# Editing a minibinder against an acyl-CoA dehydrogenase/oxidase domain protein

The target is an acyl-CoA dehydrogenase/oxidase C-terminal domain-containing protein from a Gammaproteobacteria bacterium.

Target sequence: MEILDETIQEAIVCICSEAIGAMEKCYKLTIEYTQQREQFGQSLSKFQALQHRMVDMFMETEFTKSFLLKVLATEDASEKTKLIYGLKNQVAKAGKKVGEEAVQLHGGMGVTQEMSVGHYLKRLMVISHLFGSSDYFLDKYIDS

Starting binder: MKEIIKIAIKKIKKMLKAVKKAIKRLKKKKGKKGKKKPELQNQLDIYYILQSMLARLEELLDA

Computed backbone of the complex, before any changes:
Amino acid sequence: MEILDETIQEAIVCICSEAIGAMEKCYKLTIEYTQQREQFGQSLSKFQALQHRMVDMFMETEFTKSFLLKVLATEDASEKTKLIYGLKNQVAKAGKKVGEEAVQLHGGMGVTQEMSVGHYLKRLMVISHLFGSSDYFLDKYIDS
Amino acid sequence: MKEIIKIAIKKIKKMLKAVKKAIKRLKKKKGKKGKKKPELQNQLDIYYILQSMLARLEELLDA
Repeated sequence: MEILDETIQEAIVCICSEAIGAMEKCYKLTIEYTQQREQFGQSLSKFQALQHRMVDMFMETEFTKSFLLKVLATEDASEKTKLIYGLKNQVAKAGKKVGEEAVQLHGGMGVTQEMSVGHYLKRLMVISHLFGSSDYFLDKYIDS
Repeated sequence: MKEIIKIAIKKIKKMLKAVKKAIKRLKKKKGKKGKKKPELQNQLDIYYILQSMLARLEELLDA
């Protein structure tokens, strides 16, 4: 088994933390958007189907955050390395899911590049490939 | 926001029940002596993460 350098592992944890922040922006902006937008005499946020999609974005984000917290709380070096592999795979998959859902729920509209959910999706996709693909980290997690 | 958290807590509790059942089933499977059960360990990791998540969300709801 190949062991990641400690410095690289710390970098992975940092970019995963950044990714979680981007995911949080995605679901919070989506909630705000659906609260302000109206169809059929009520805000979009009142439709149960849209509520459940936003709940799923929230749950993916919070699950990933709890995964990060487990990594940070783990003291055993080999167990921590295994969990870092798992975390990076989780961030890649959840980040894509949350970012794409945010864009879909906004109907593809953006306000500015700096504030649009499209900007956060692009960052999440970059992070998903830093240091390796999601499949790479999944394989490393399973083999650990 | 509180409504989203309440729905999420319901879903997490259902997921915890399913993972608990999977853990019990995997613990009953015979394995080679000394060999790790990767599928069991994966479910144990998920269980821990979901419990941690549930606790955090319940605190947010009470705040």

All structures and binding outcomes here were computed rather than measured.

## R56N

Binder R56, on the second helix, formed a salt bridge with target E62 and hydrogen bonds to the E62 backbone and S66. It also lay against the target's K65, despite their shared charge. After R56N, the modelled interface was plausibly far less stable than in the parent, the best design so far. The complex could not be placed reliably. Asparagine probably lacked the reach and charge to maintain that network.

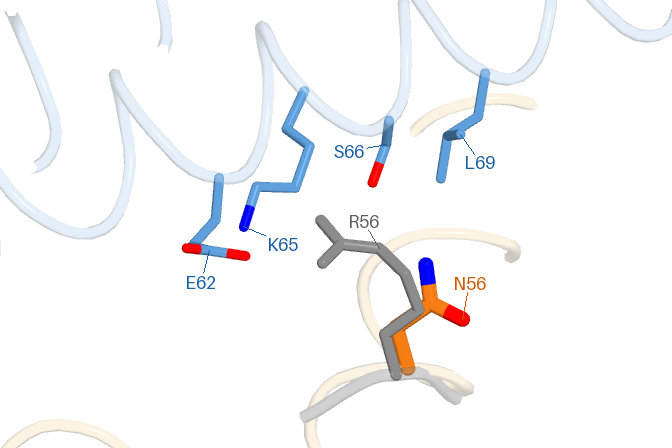
R56N beside target E62, K65, S66 and L69, with the old side chain in gray, the new one in orange and target residues in blue. Each close-up shows one of several predicted models, with close polar atoms joined by dashes; only those that persist from model to model count as bonds in the text.

## R56D

This edit put aspartate in place of the same arginine, the partner of target E62 and S66. The variant was predicted to bind much more weakly than the parent. Again, no trustworthy pose emerged. Aspartate is as short as asparagine and may also have repelled E62. R56 stayed.

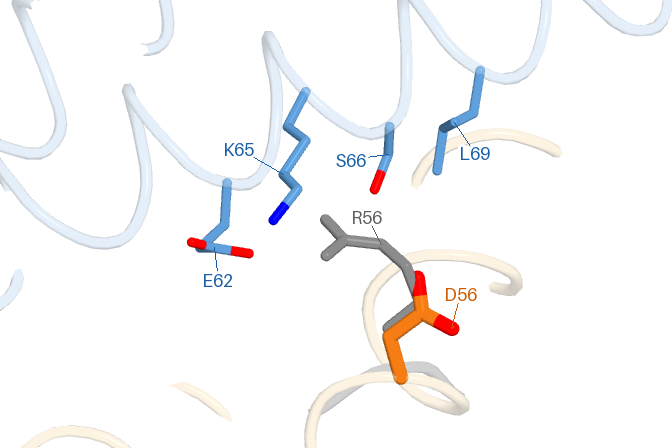
R56D with target E62, K65, S66 and L69.

## S52I

Binder S52, a turn earlier on the helix, only grazed target S66. The S52I variant probably bound more strongly, according to the prediction, and became the parent.

I52 settled against target S66 and K70. Lysine has a long hydrocarbon stem, and covering it with a larger nonpolar side chain likely helped. This apparently outweighed changes elsewhere: binder Y48 lost touch with K70, M53 lost a backbone hydrogen bond to S66, and D45 came near the like-charged target E79.

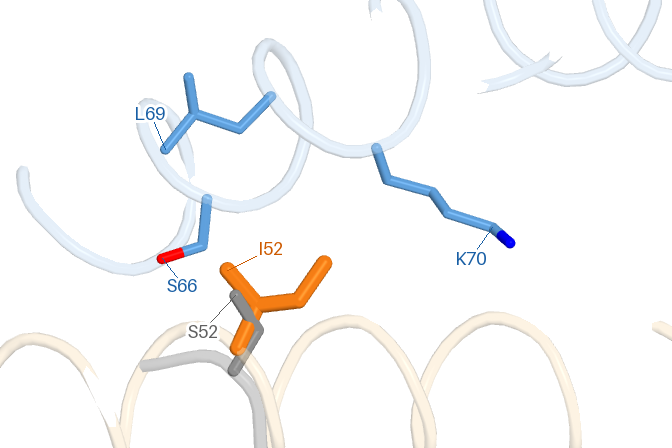
S52I with target S66, L69 and K70.

## K11R, I12T and N42M

On the binder's first helix, K11 rested on target V55 and M59 and paired with D56, while I12 brushed M59. On the second, N42 lay against target Y141 and hydrogen-bonded to it. Together, the three edits gave a predicted gain in affinity, and all were carried forward.

R11 preserved the lysine's contacts, and T12 remained peripheral. M42 gave up the hydrogen bond but stayed against Y141, whose ring is a reasonable partner for methionine. Binder D45 also gained a salt bridge with target K82. No edit was tested alone, so the credit could not be divided.

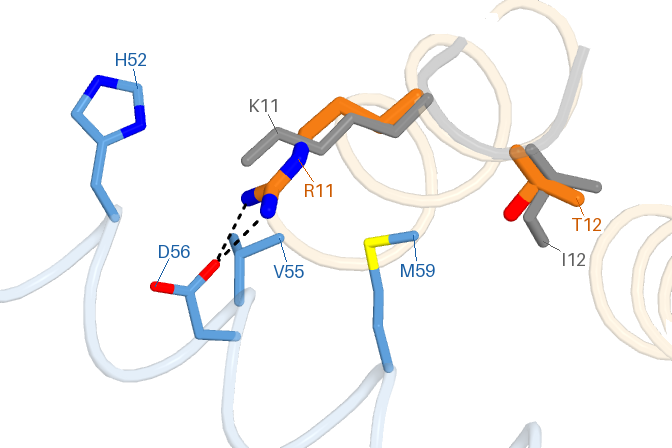
K11R and I12T with target H52, V55, D56 and M59.

## Y48D

Binder Y48 leaned on target K70 in this comparison. The computed consequence of Y48D for complex formation was essentially nil, and the parent was retained.

D48 stayed against K70 and formed a salt bridge, while binder K36 gained a hydrogen bond to the backbone of target D143. Exposed charge pairs often add little because water competes for both partners, which may have applied here.

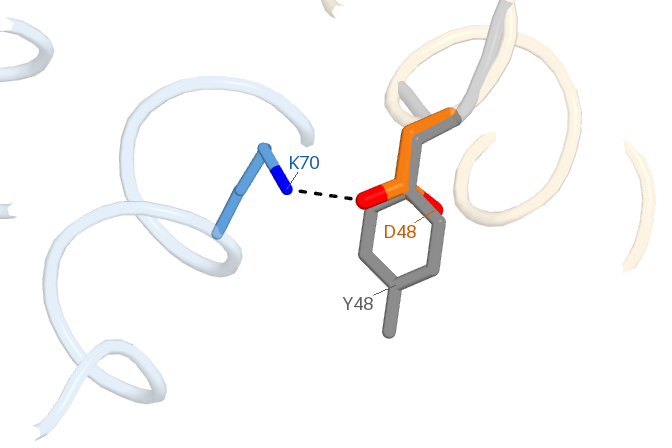
Y48D with target K70.

## V19A

Binder V19, on the first helix, had no lasting contact with the target. Adding V19A was expected to leave binding about the same. Alanine was also out of contact, which likely explained the tolerance, although binder I7 slipped away from target Q51. The edit was dropped.

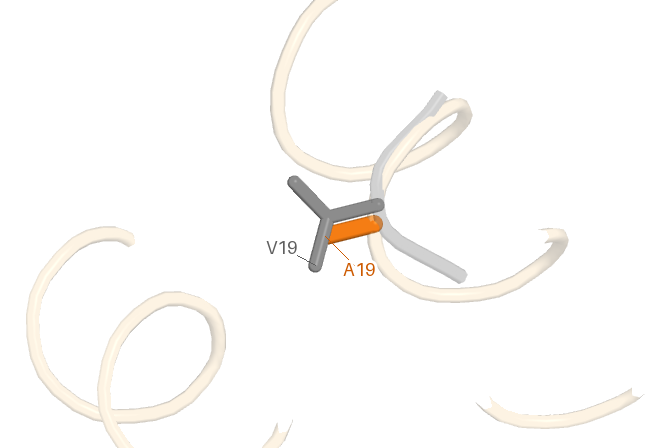
V19A, with no target residue near enough to draw.

## K10G, G34H and Y48D

Binder K10, in the first helix, and G34, in the connecting loop, made no consistent target contacts, while Y48 touched target K70. With all three edits, the modelled interface was plausibly as stable as before. G10 and H34 stayed clear of the target, and the salt bridge from D48 to K70 again brought no evident benefit. The parent stood.

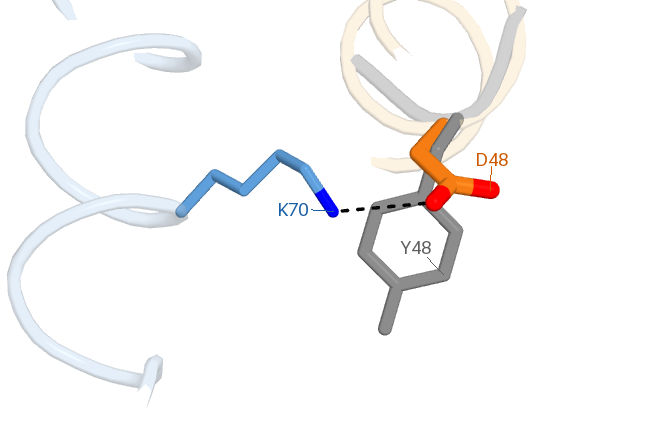
Y48D in the triple variant, with target K70.

## R11W, Q41Y and I49G

Binder R11 paired with target D56 and covered V55 and M59, and Q41 skimmed target K82 and Y141. Binder I49 nestled among target F63, S66, F67 and K70. This variant seemed, in the prediction, to bind far less strongly than the parent and was discarded.

W11 touched target H52, V55 and M59 but lost the salt bridge, and Y41 remained marginal. G49 kept only faint contact with F63 and S66, and binder M53 parted from target M59. Glycine probably left a hydrophobic gap and loosened the helix, but its effect could not be separated from those of the other edits.

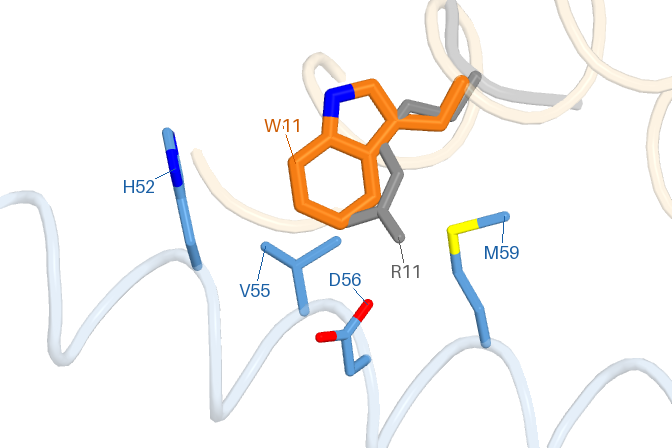
R11W with target H52, V55, D56 and M59.

## G34H

Tested alone, G34H changed a binder loop residue with no regular target partner. The variant probably bound about as strongly, by the computed estimate. Histidine found no partner either, so glycine stayed.

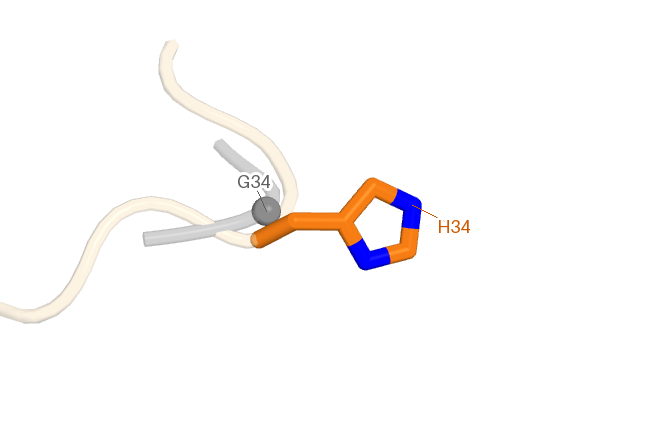
G34H, with no target residue within drawing range.

## M15Q

Binder M15, on the first helix, only just reached target M59. M15Q produced no real change in predicted affinity and was not kept. Glutamine made equally light contact, suggesting that polarity mattered little at this edge.

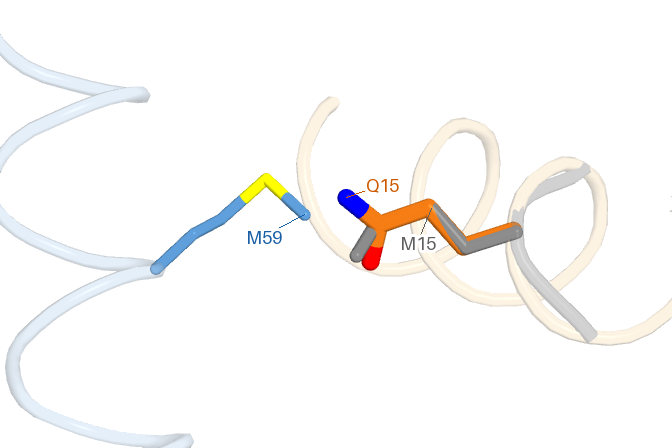
M15Q with target M59.

## K10G

This variant carried only the change to binder K10, which did not engage the target. It made no appreciable difference to modelled complex formation. G10 made no contact, and a hydrogen bond from binder K36 to the backbone of target D143 appeared without clear benefit. Lysine was retained.

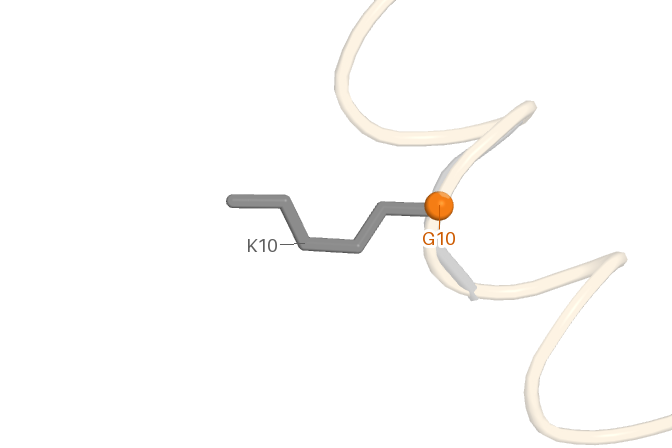
K10G, with no target residue close enough to show.

## A8D

Binder A8 sat against target F58 and M59. Adding A8D was expected to weaken binding, and the edit was rejected.

D8 hydrogen-bonded to the M59 backbone and still touched that residue, but lost F58. Binder I4 and I7 lost target I31 and Q51, respectively, while binder M15 gained contact with M59 and D45 with target L83. A larger, charged group in this snug nonpolar spot probably shifted the helix.

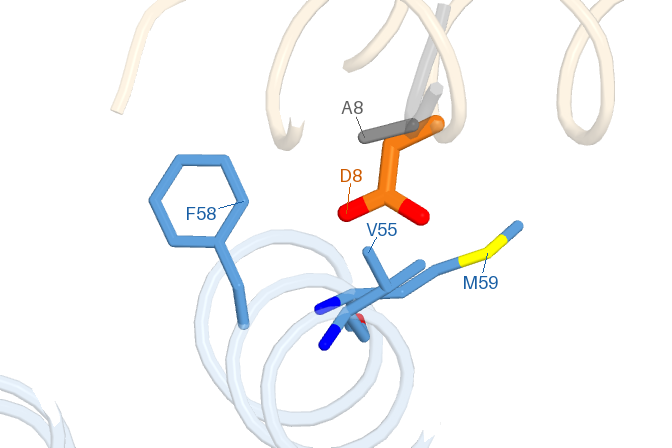
A8D with target V55, F58 and M59.

## L61Y

Binder L61, near the end of the second helix, had no stable target contact. After L61Y, the predicted interface was plausibly as stable as the parent's. The larger ring did not engage the target either, and leucine stayed.

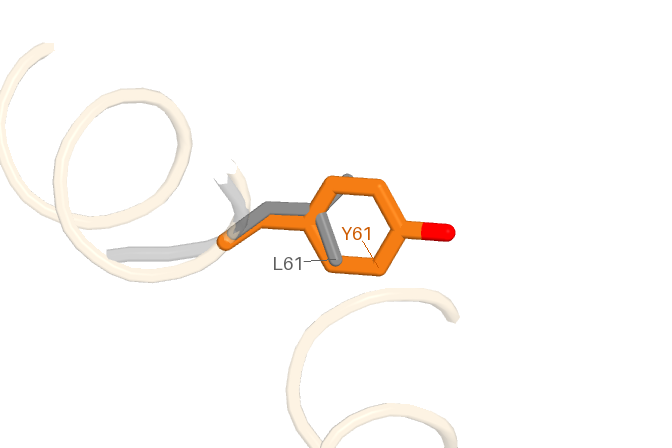
L61Y, with no target residue nearby to draw.

## M53L

Binder M53 lay across target M59, E62 and F63. The M53L variant appeared in the model to bind about as strongly as the parent. Leucine lost M59 but kept E62 and F63, apparently enough coverage for this position. The edit was not adopted.

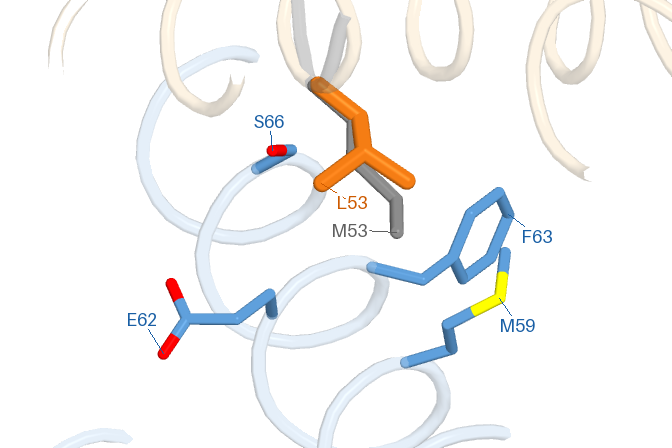
M53L with target M59, E62, F63 and S66.

## Y48H

Here histidine replaced the binder tyrosine resting on target K70. The prediction was that the variant probably bound about as strongly. H48 traded the packing for a hydrogen bond to K70. Like aspartate, it seemed to offer an equivalent way of meeting that lysine, so Y48 remained.

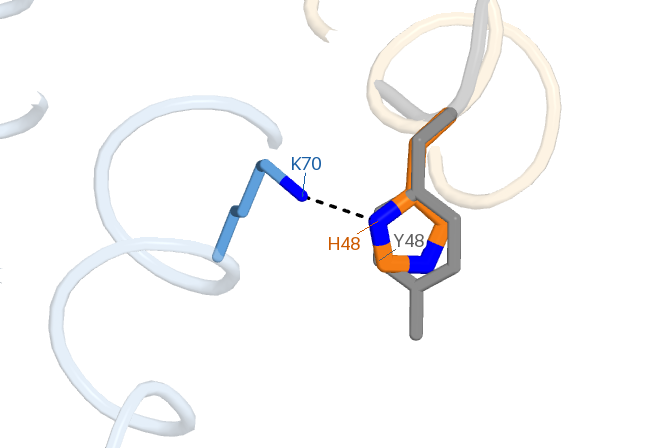
Y48H with target K70.

## A8Q

This edit returned to the binder alanine facing target F58 and M59. A8Q gave a large loss in predicted affinity and was discarded. There was no dependable pose to inspect. Since glutamine is neutral, charge alone could not explain both results at this position, and limited room for a larger polar group seemed likelier.

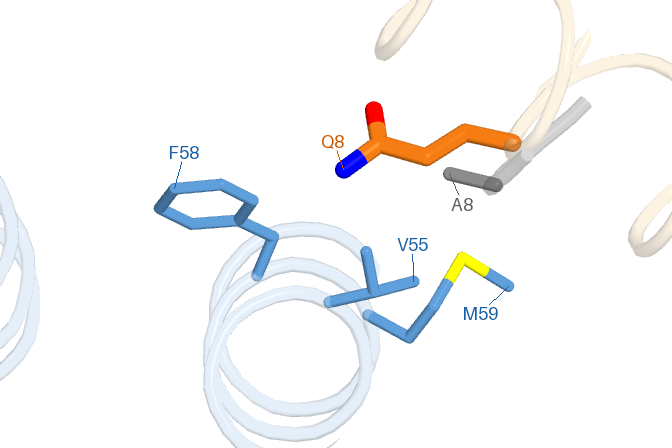
A8Q with target V55, F58 and M59.

## L50M

Binder L50 rested on target F63. Adding L50M was expected to make binding no different. Methionine kept the contact, probably because either nonpolar side chain suited the ring, and the parent was unchanged.

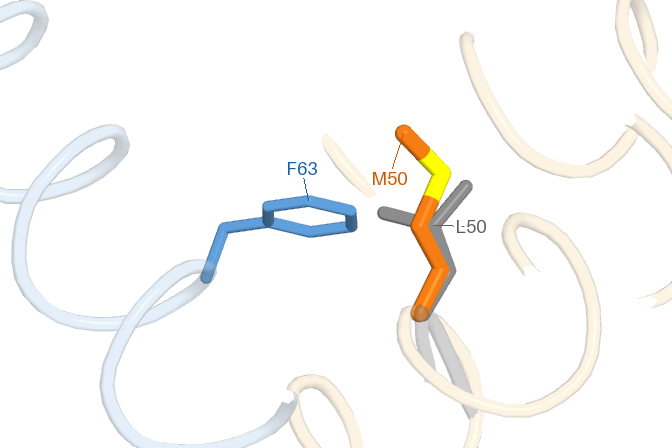
L50M with target F63.

## The resulting design

The best design overall carried K11R, I12T, N42M and S52I. It was predicted to bind more strongly than the starting binder, with a confidently modelled interface.

Final binder: MKEIIKIAIKRTKKMLKAVKKAIKRLKKKKGKKGKKKPELQMQLDIYYILQIMLARLEELLDA

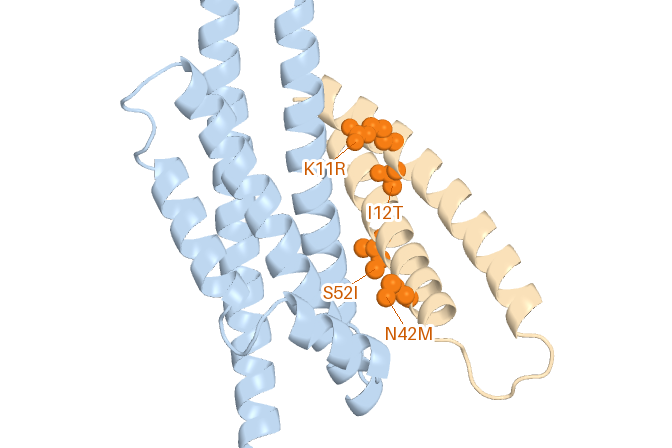
The final complex, with the target in pale blue, the binder in pale orange and side chains that differ from the start as orange spheres.

## What this target wants

The predictions favor nonpolar coverage of the target's helical face. Binder I4, I5, I7, A8 and L57 covered the region around target V55, F58 and M59, while binder I46, I49, L50 and M53 gathered around target F63. Binder position 8 favored small alanine, and position 52 favored isoleucine over serine beside target S66 and K70. Leucine and methionine served about equally at binder positions 50 and 53.

Among polar contacts, the predictions most clearly favor the long, positive R56 reaching target E62 and S66. They are also consistent with keeping a positive residue at binder position 11 for target D56, a bulky hydrophobe at 49, and M42 against target Y141, though those positions were only edited in combinations.

The changes to avoid are short polar or acidic residues at binder position 56, larger polar residues at 8, and the combination of R11W, Q41Y and I49G. New polar contacts from position 48 to target K70 brought no predicted gain, and neither did the edits away from the interface.